# Reshaping a minibinder for an Ig-like domain

The target was an Ig-like domain-containing protein from Percomorphaceae.

Target sequence: MASFSPLFPGLTAGDSISPDQDQLTGTEGKSVTMKCNYQTNYSHPWLYWYKQESDIQAPQFILWKGAKNSTRELIPDKQYESRTTDTSTELIIRELTLADTALYYCALETAQ

Starting minibinder: LAELYRALYEKALEAVELAKKMQKGYSEKLRKEMKKIIKKMKKLSKSSAAAQNPMEPFVSLYKQAKSVDQQLEVVEAFAERFGQLAEYAEKNQ

This is the structural model for those sequences.
């Protein structure tokens, strides 16, 4: 159902991001929550979530949300919600359907 | 890298002003001008040694915008982000 590949090129020593679980399943009509844990010394990180429907399609950007001193977010599709802490980011997908079956990526952006 | 983010920031500010004009009165001329600015920004990022493509999330969200108001929100958010990235990179050069 969901799989994560959290590393960005350009992360520095001490920067990391990894998924809490490799695979999640959900029930149609219910919500599912995916979580990634991250570490950075950067004061204004942005946490991104991507959806990839197949190996031959490019991942589609779905949202970003700031953490630590960053308070902005951009979540255009209301089916998605996100929560961030100083060490984690979550993607919540509401009202699941078969179309939500995909590979989901979290990513950490710091300025490097 | 700092030079890339600074250039992207400056172009994004131009895009913000153009999006504000589109809010006041959308026209095909303004839409074409916006496309030219975004194309220039994409060209800047292709010549960069940056490990991440900073334009990918911007282009994706701009395409997803369903109104001129949402387009302005996208451009403003990324202008702010490019400015933050430029400032950080300049301090750590």
């Amino acid at each position: 159902m969901a799989s994560f590949s959290p590393l960005f090129p350009g992360l520095t020593a001490g920067d990391s991001i990894s998924p809490d679980q490799d695979q999640l399943t959900g029930t149609e009509g219910k919500s599912v929550t995916m979580k990634c844990n991250y570490q950075t010394n950067y004061s204004h990180p942005w946490l991104y979530w991507y959806k990839q429907e197949s190996d031959i399609q490019a991942p589609q950007f779905i949202l970003w949300k700031g953490a630590k001193n960053s308070t902005r977010e951009l979540i255009p599709d209301k089916q998605y919600e996100s929560r961030t802490t100083d060490t984690s980011t979550e993607l919540i997908i509401r009202e699941l359907t078969l179309a939500d079956t995909a590979l989901y990526y979290c990513a950490l952006e710091t300025a490097q | 890298l700092a030079e890339l983010y600074r250039a992207l920031y400056e172009k994004a500010l131009e895009a913000v002003e153009l999006a504000k004009k589109m809010q006041k009165g959308y026209s095909e001329k303004l839409r074409k001008e916006m496309k030219k600015i975004i194309k220039k920004m994409k060209k800047l990022s292709k010549s960069s040694a940056a490990a991440q493509n900073p334009m990918e999330p911007f282009v994706s969200l701009y395409k997803q915008a369903k109104s001129v108001d949402q387009q302005l929100e996208v451009v403003e958010a990324f202008a702010e982000r490019f400015g933050q990235l430029a400032e950080y990179a300049e301090k750590n050069q």

All structures and binding changes here were predicted by computer, not measured.

## 1. E56M+P57A

E56M+P57A was predicted to be beneficial. The starting binder had no reliable placement on the target, but this mutant did. In the binder's third helix, A57 rested against the target's Y48 and F61, while M56 grazed its F8. Removing a proline may have steadied the helix, and losing a charge may have suited this aromatic surface. We kept both swaps as the working design.

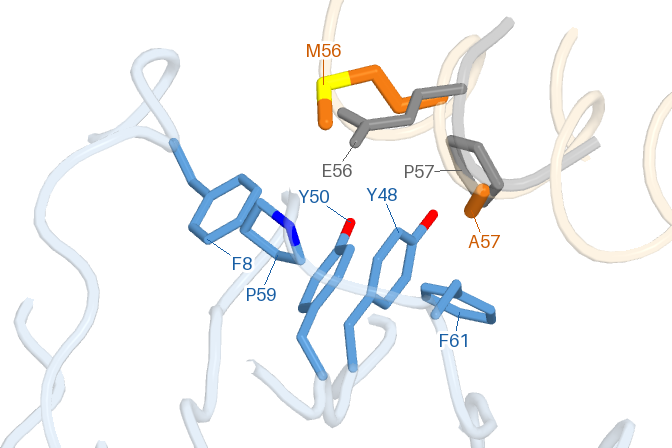
E56M and P57A near target F8, Y48 and F61, with old side chains gray, new ones orange and target residues blue. Throughout, dashed lines are the polar contacts of just the one model drawn; the text follows the consensus of the predictions, so the two can differ.

## 2. P54Y+E80D

Next came P54Y+E80D, predicted to be strongly beneficial. In helix 3, proline had simply leaned on the target's E109. Tyrosine hydrogen-bonded to it and reached target F8 too. In helix 4, the shorter D80 preserved the salt bridge to target R72.

The binder also shifted, gaining contacts with the target's L7, P9 and P59 while giving up some at binder positions 85 and 88. Tyrosine's ring and hydroxyl offer a tempting explanation, but we cannot separate the swaps. Both were carried forward.

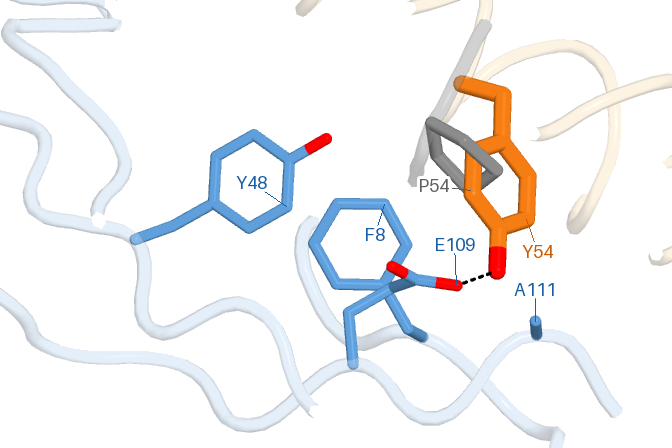
P54Y with target F8, Y48, E109 and A111.

## 3. F78M+R81M

F78M+R81M was predicted to be severely deleterious, leaving no dependable pose. Consider what these helix 4 residues had been doing. F78 sat among the target's W46, Y48, W64 and L74. R81 formed a salt bridge with target E109 and hydrogen bonds to the backbone of H44 and E109. Methionine offers neither a flat ring nor a charge, so either loss could have mattered.

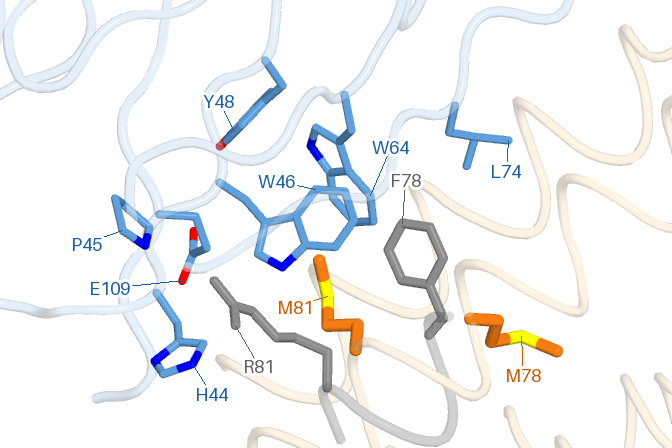
F78M and R81M with target H44, W46, Y48, W64 and E109.

## 4. L61M+V74T

For L61M+V74T, the prediction was sharply deleterious, and the binder could not be placed with confidence. Its L61, in helix 3, had lain against target F61 and P76, and its V74, in helix 4, against target L74. The swaps look mild, but a more flexible chain and a new hydroxyl may have loosened this hydrophobic patch.

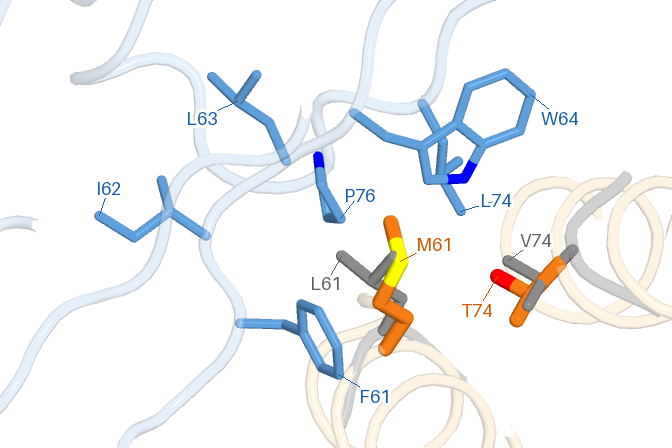
L61M and V74T with target F61, L74 and P76.

## 5. Y54H+Q84Y

Y54H+Q84Y was predicted to be highly deleterious, with no settled pose. The shorter histidine might not have reproduced tyrosine's contact with target F8 and hydrogen bond to E109. Meanwhile, Q84 in helix 4 had only brushed target Y42 and A111, and a bulky ring there was another possible culprit.

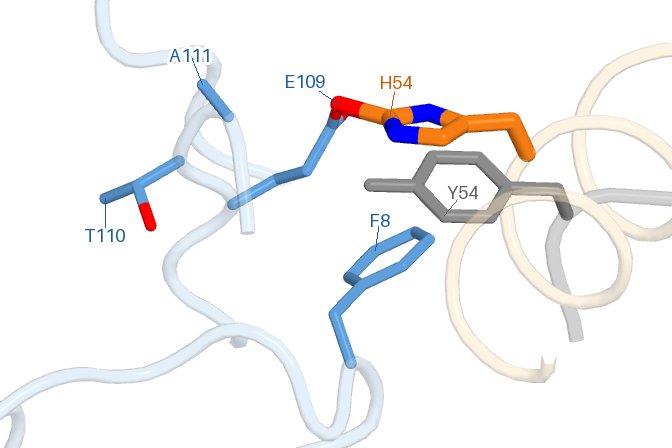
Y54H with target F8, E109, T110 and A111.

## 6. K66N+R81N

With K66N+R81N, the predicted effect was strongly deleterious, and the placement became uncertain. The binder's K66, in a loop, had hardly met target P76 and D77. That makes R81 the likelier loss, since short, neutral asparagine cannot form its salt bridge to target E109.

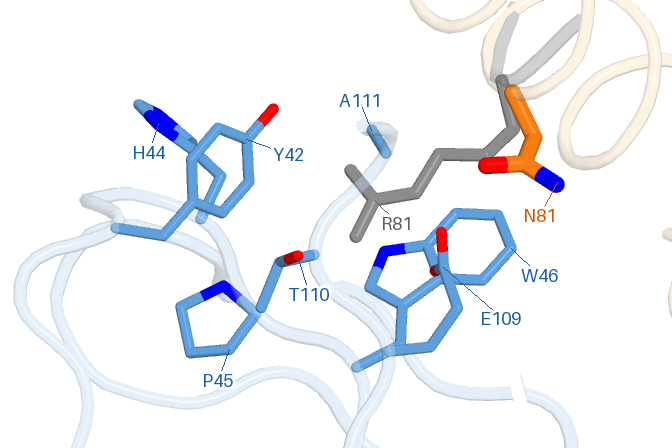
R81N laid onto the working design's pose, with target H44, W46 and E109.

## 7. R81E+Y88H

R81E+Y88H was predicted to be severely deleterious, and no reliable pose emerged. If the binder had stayed put, glutamate would have brought a negative charge up to the target's negative E109. Farther along helix 4, histidine replaced a tyrosine that had rested on target Q112. Charge repulsion seems plausible, though it was not tested alone.

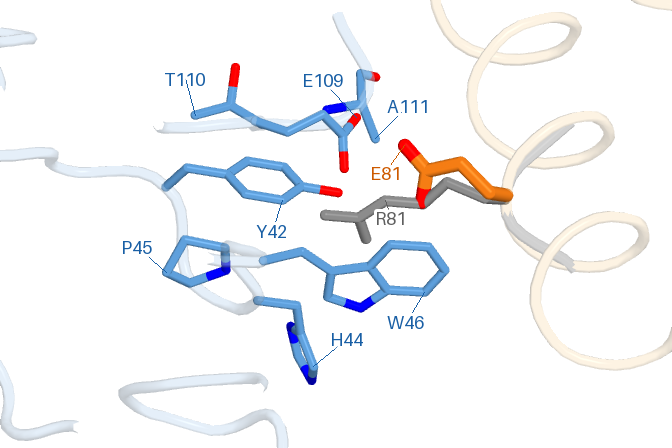
R81E laid onto the working design's pose, with target H44, W46 and E109.

## 8. N53R+A57N

The pair N53R+A57N was predicted to be deleterious. In helix 3, N53 had hydrogen-bonded to the backbone of target L7, whereas arginine lay against P9. Alanine's packing on target Y48 and F61 gave way to asparagine's glancing contacts, and binder Y54 traded its hydrogen bond to E109 for one to the T110 backbone. A polar amide probably fitted poorly between the aromatic rings.

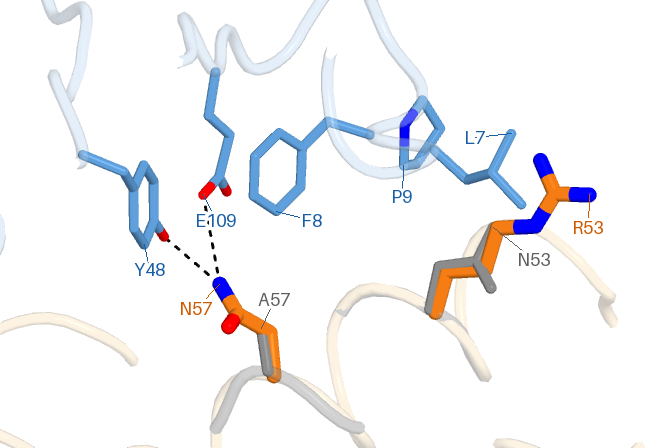
N53R and A57N with target L7, F8, P9 and Y48, the old binder laid onto the new pose.

## 9. N53W+Q84E

N53W+Q84E was predicted to be beneficial. Position 53 exchanged its backbone hydrogen bond for broad contact with the target's F8, P9, Y48, F61 and A107. E84, like the glutamine before it, only skimmed the target. Elsewhere, binder Q70 gained a hydrogen bond to the target's P76 backbone, although Y54 came away from F8.

We can reasonably suspect that the large indole helped by covering hydrophobic surface. This mutant became the working design.

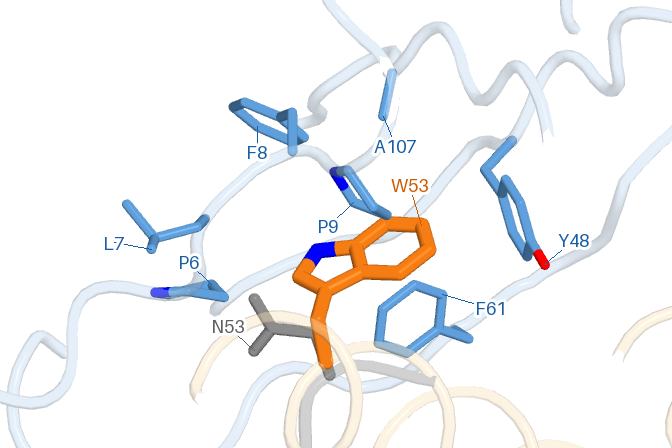
N53W with target F8, P9, Y48, F61 and A107.

## 10. E73M+D80Q

A large deleterious effect was predicted for E73M+D80Q. In helix 4, methionine lay against target L74 just as glutamate had. But Q80 scarcely reached target R72, and the salt bridge was gone. Aspartate and glutamate had both made that bridge, which suggests that the negative charge mattered.

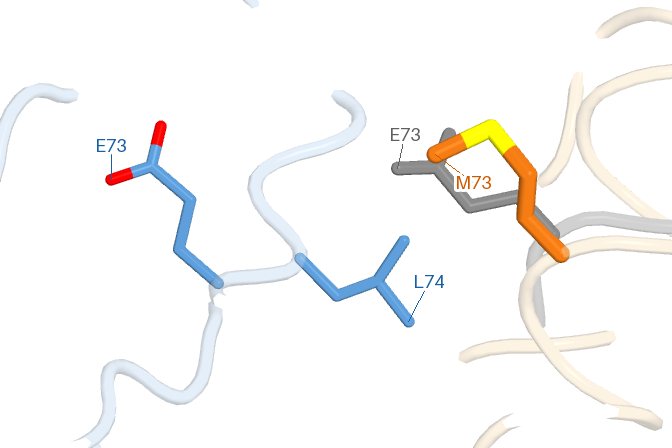
E73M with target E73 and L74.

## 11. W53L+M56L

W53L+M56L was predicted to be deleterious. L53 touched the target's L7, F8 and F61, but lacked tryptophan's contacts with P9, Y48 and A107. L56 kept target P59 and exchanged F4 for F61. Both positions stayed hydrophobic, so perhaps what the leucines lacked was reach.

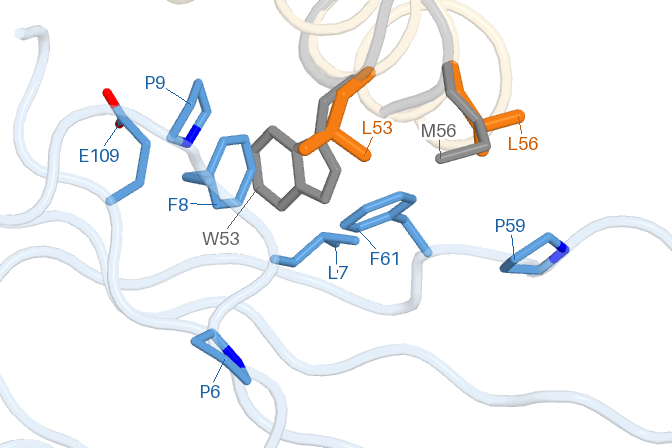
W53L and M56L with target L7, F8, P9, P59 and F61.

## 12. A77W+L85W

The prediction for A77W+L85W was strongly deleterious, with no trustworthy placement. In helix 4, A77 had sat against target W64, and L85 against A111 and Q112. Those sites were already in contact, and one or both may have had no room for an indole.

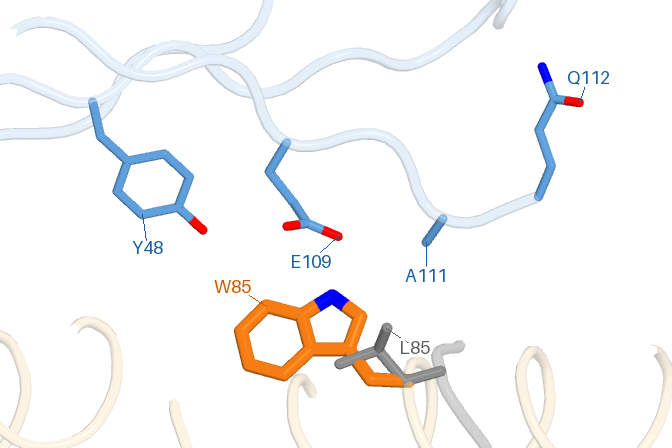
L85W with target E109, A111 and Q112.

## 13. A57P+L61F

A57P+L61F was predicted to be deleterious. Proline kept alanine's partners, and the binder's new phenylalanine added target Y48, I62, L63 and W64 to leucine's. But look at the neighbours: binder W53 lost target Y48 and F61, and Y54 lost its hydrogen bond to E109. The proline or the larger ring may have displaced helix 3, offsetting the local gains.

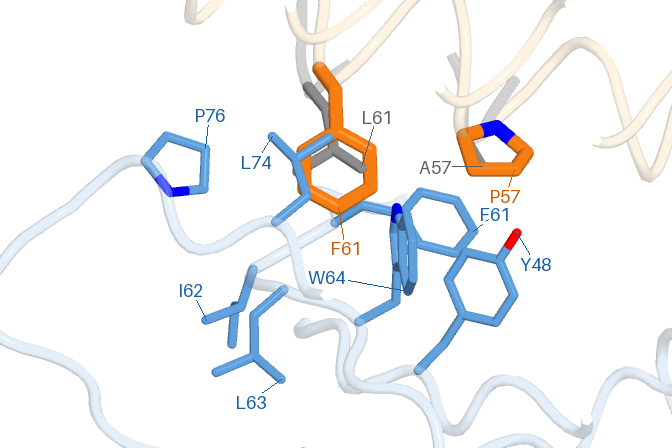
A57P and L61F with target Y48, F61, W64, L74 and P76.

## 14. L61T+Y88I

L61T+Y88I came out as highly deleterious in the prediction. Threonine still met target F61 and L74 but lost P76, while I88 retained Q112. Binder W53 and A57 both left target F61, and Y54's hydrogen bond disappeared. A small, polar residue at 61 may have seated helix 3 less well.

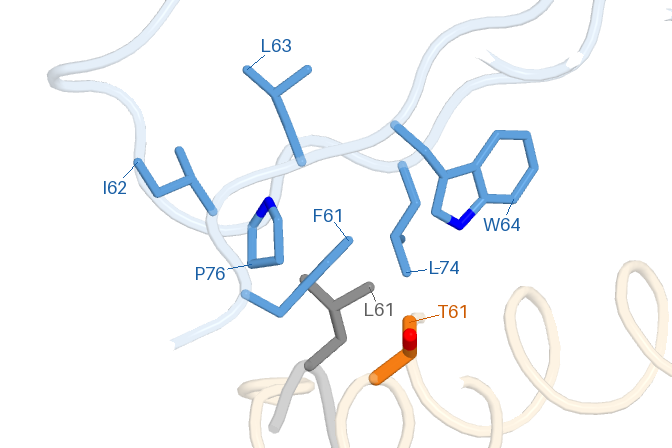
L61T with target F61, L74 and P76.

## 15. F78I+Y88A

Shrinking two rings with F78I+Y88A was predicted to be severely deleterious. F78 had pressed against target Y48 and W64, whereas isoleucine only grazed W64. A88 lost target Q112 and just brushed A111. Helix 4 thus gave up packing at two places, and either could explain the decline.

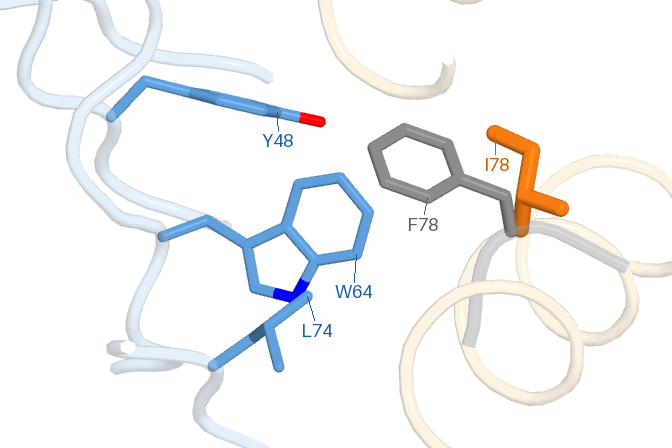
F78I with target Y48, W64 and L74.

## 16. A57I+V74I

A57I+V74I was predicted to be strongly deleterious, and the pose became unreliable. Alanine had fitted against target Y48 and F61, and valine against L74. Both swaps added hydrophobic bulk, so crowding is a plausible reading, especially for the larger jump at 57.

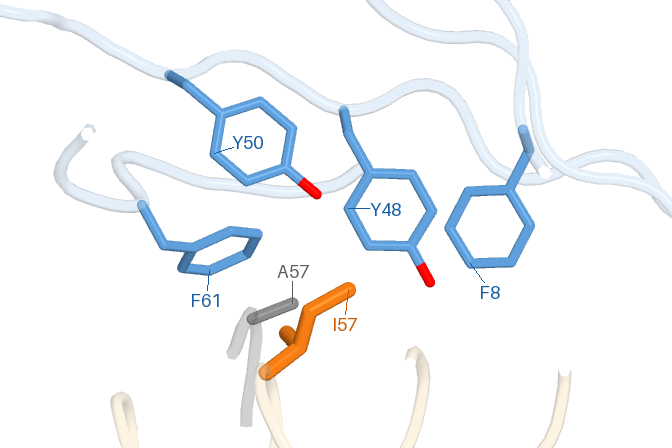
A57I with target F8, Y48, Y50 and F61.

## 17. Y54R+L61E

For Y54R+L61E, the predicted change was sharply deleterious. Yet R54 made a salt bridge to target E109 and a hydrogen bond to the T110 backbone, and E61 hydrogen-bonded to target W64. The binder shifted, however, and its W53, A57 and S60 lost interactions with target F61. The new bonds may not have repaid the cost of putting a charge into a hydrophobic patch.

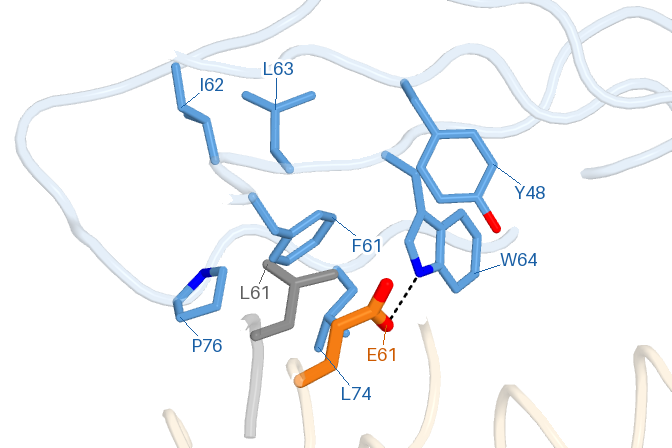
L61E with target F61, W64, L74 and P76.

## 18. L61Y+F78V

L61Y+F78V was predicted to be severely deleterious, with no credible pose. Tyrosine brought bulk and a hydroxyl where leucine had met target F61, L74 and P76. Valine removed the ring that had met target Y48 and W64. Either could have disrupted the centre of the interface.

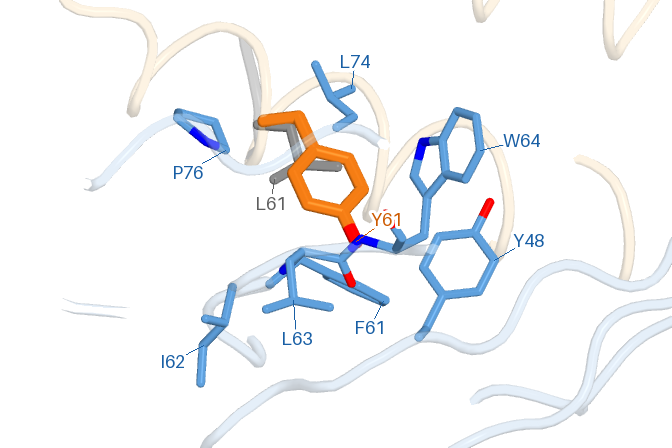
L61Y laid onto the working design's pose, with target F61, W64, L74 and P76.

## What the predictions favor

The best design was mutant 9, carrying N53W+P54Y+E56M+P57A+E80D+Q84E. It had a confidently modelled interface and far better predicted binding than the start.

Final sequence: LAELYRALYEKALEAVELAKKMQKGYSEKLRKEMKKIIKKMKKLSKSSAAAQWYMMAFVSLYKQAKSVDQQLEVVEAFADRFGELAEYAEKNQ

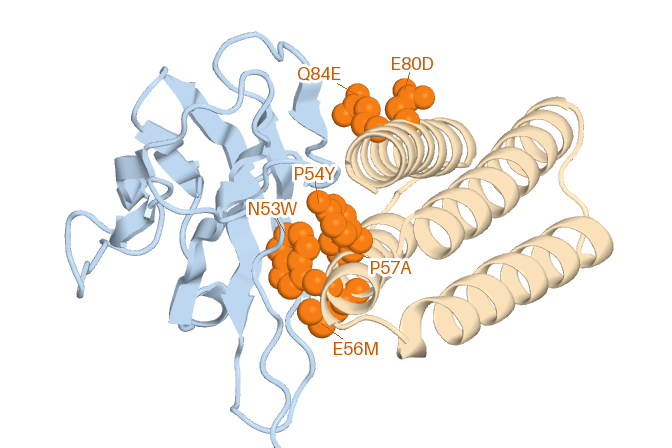
The final complex, with the target pale blue, the binder pale orange and side chains changed from the start as orange spheres.

So what does this target want? Every mutant paired two swaps, so the preferences at single positions are inferences.

On helix 3, the predictions favor covering the target's aromatic surface around F8, Y48 and F61. That means a large ring at binder position 53, a small alanine at 57 and leucine at 61, with M56 reaching target F4 and P59. Tyrosine at 54 adds a hydrogen bond to target E109.

On helix 4, they favor phenylalanine at 78 against target Y48 and W64, compact residues at 74 and 77, and L85 and Y88 against target Q112. Two charges complete the interface: an acid at 80 for target R72, and arginine at 81 for target E109.

The predictions argue against removing those charges, shrinking the rings, enlarging 57 or 77, or putting polar or aromatic residues at 61. They also argue against gaining a local contact at the expense of the packing around it.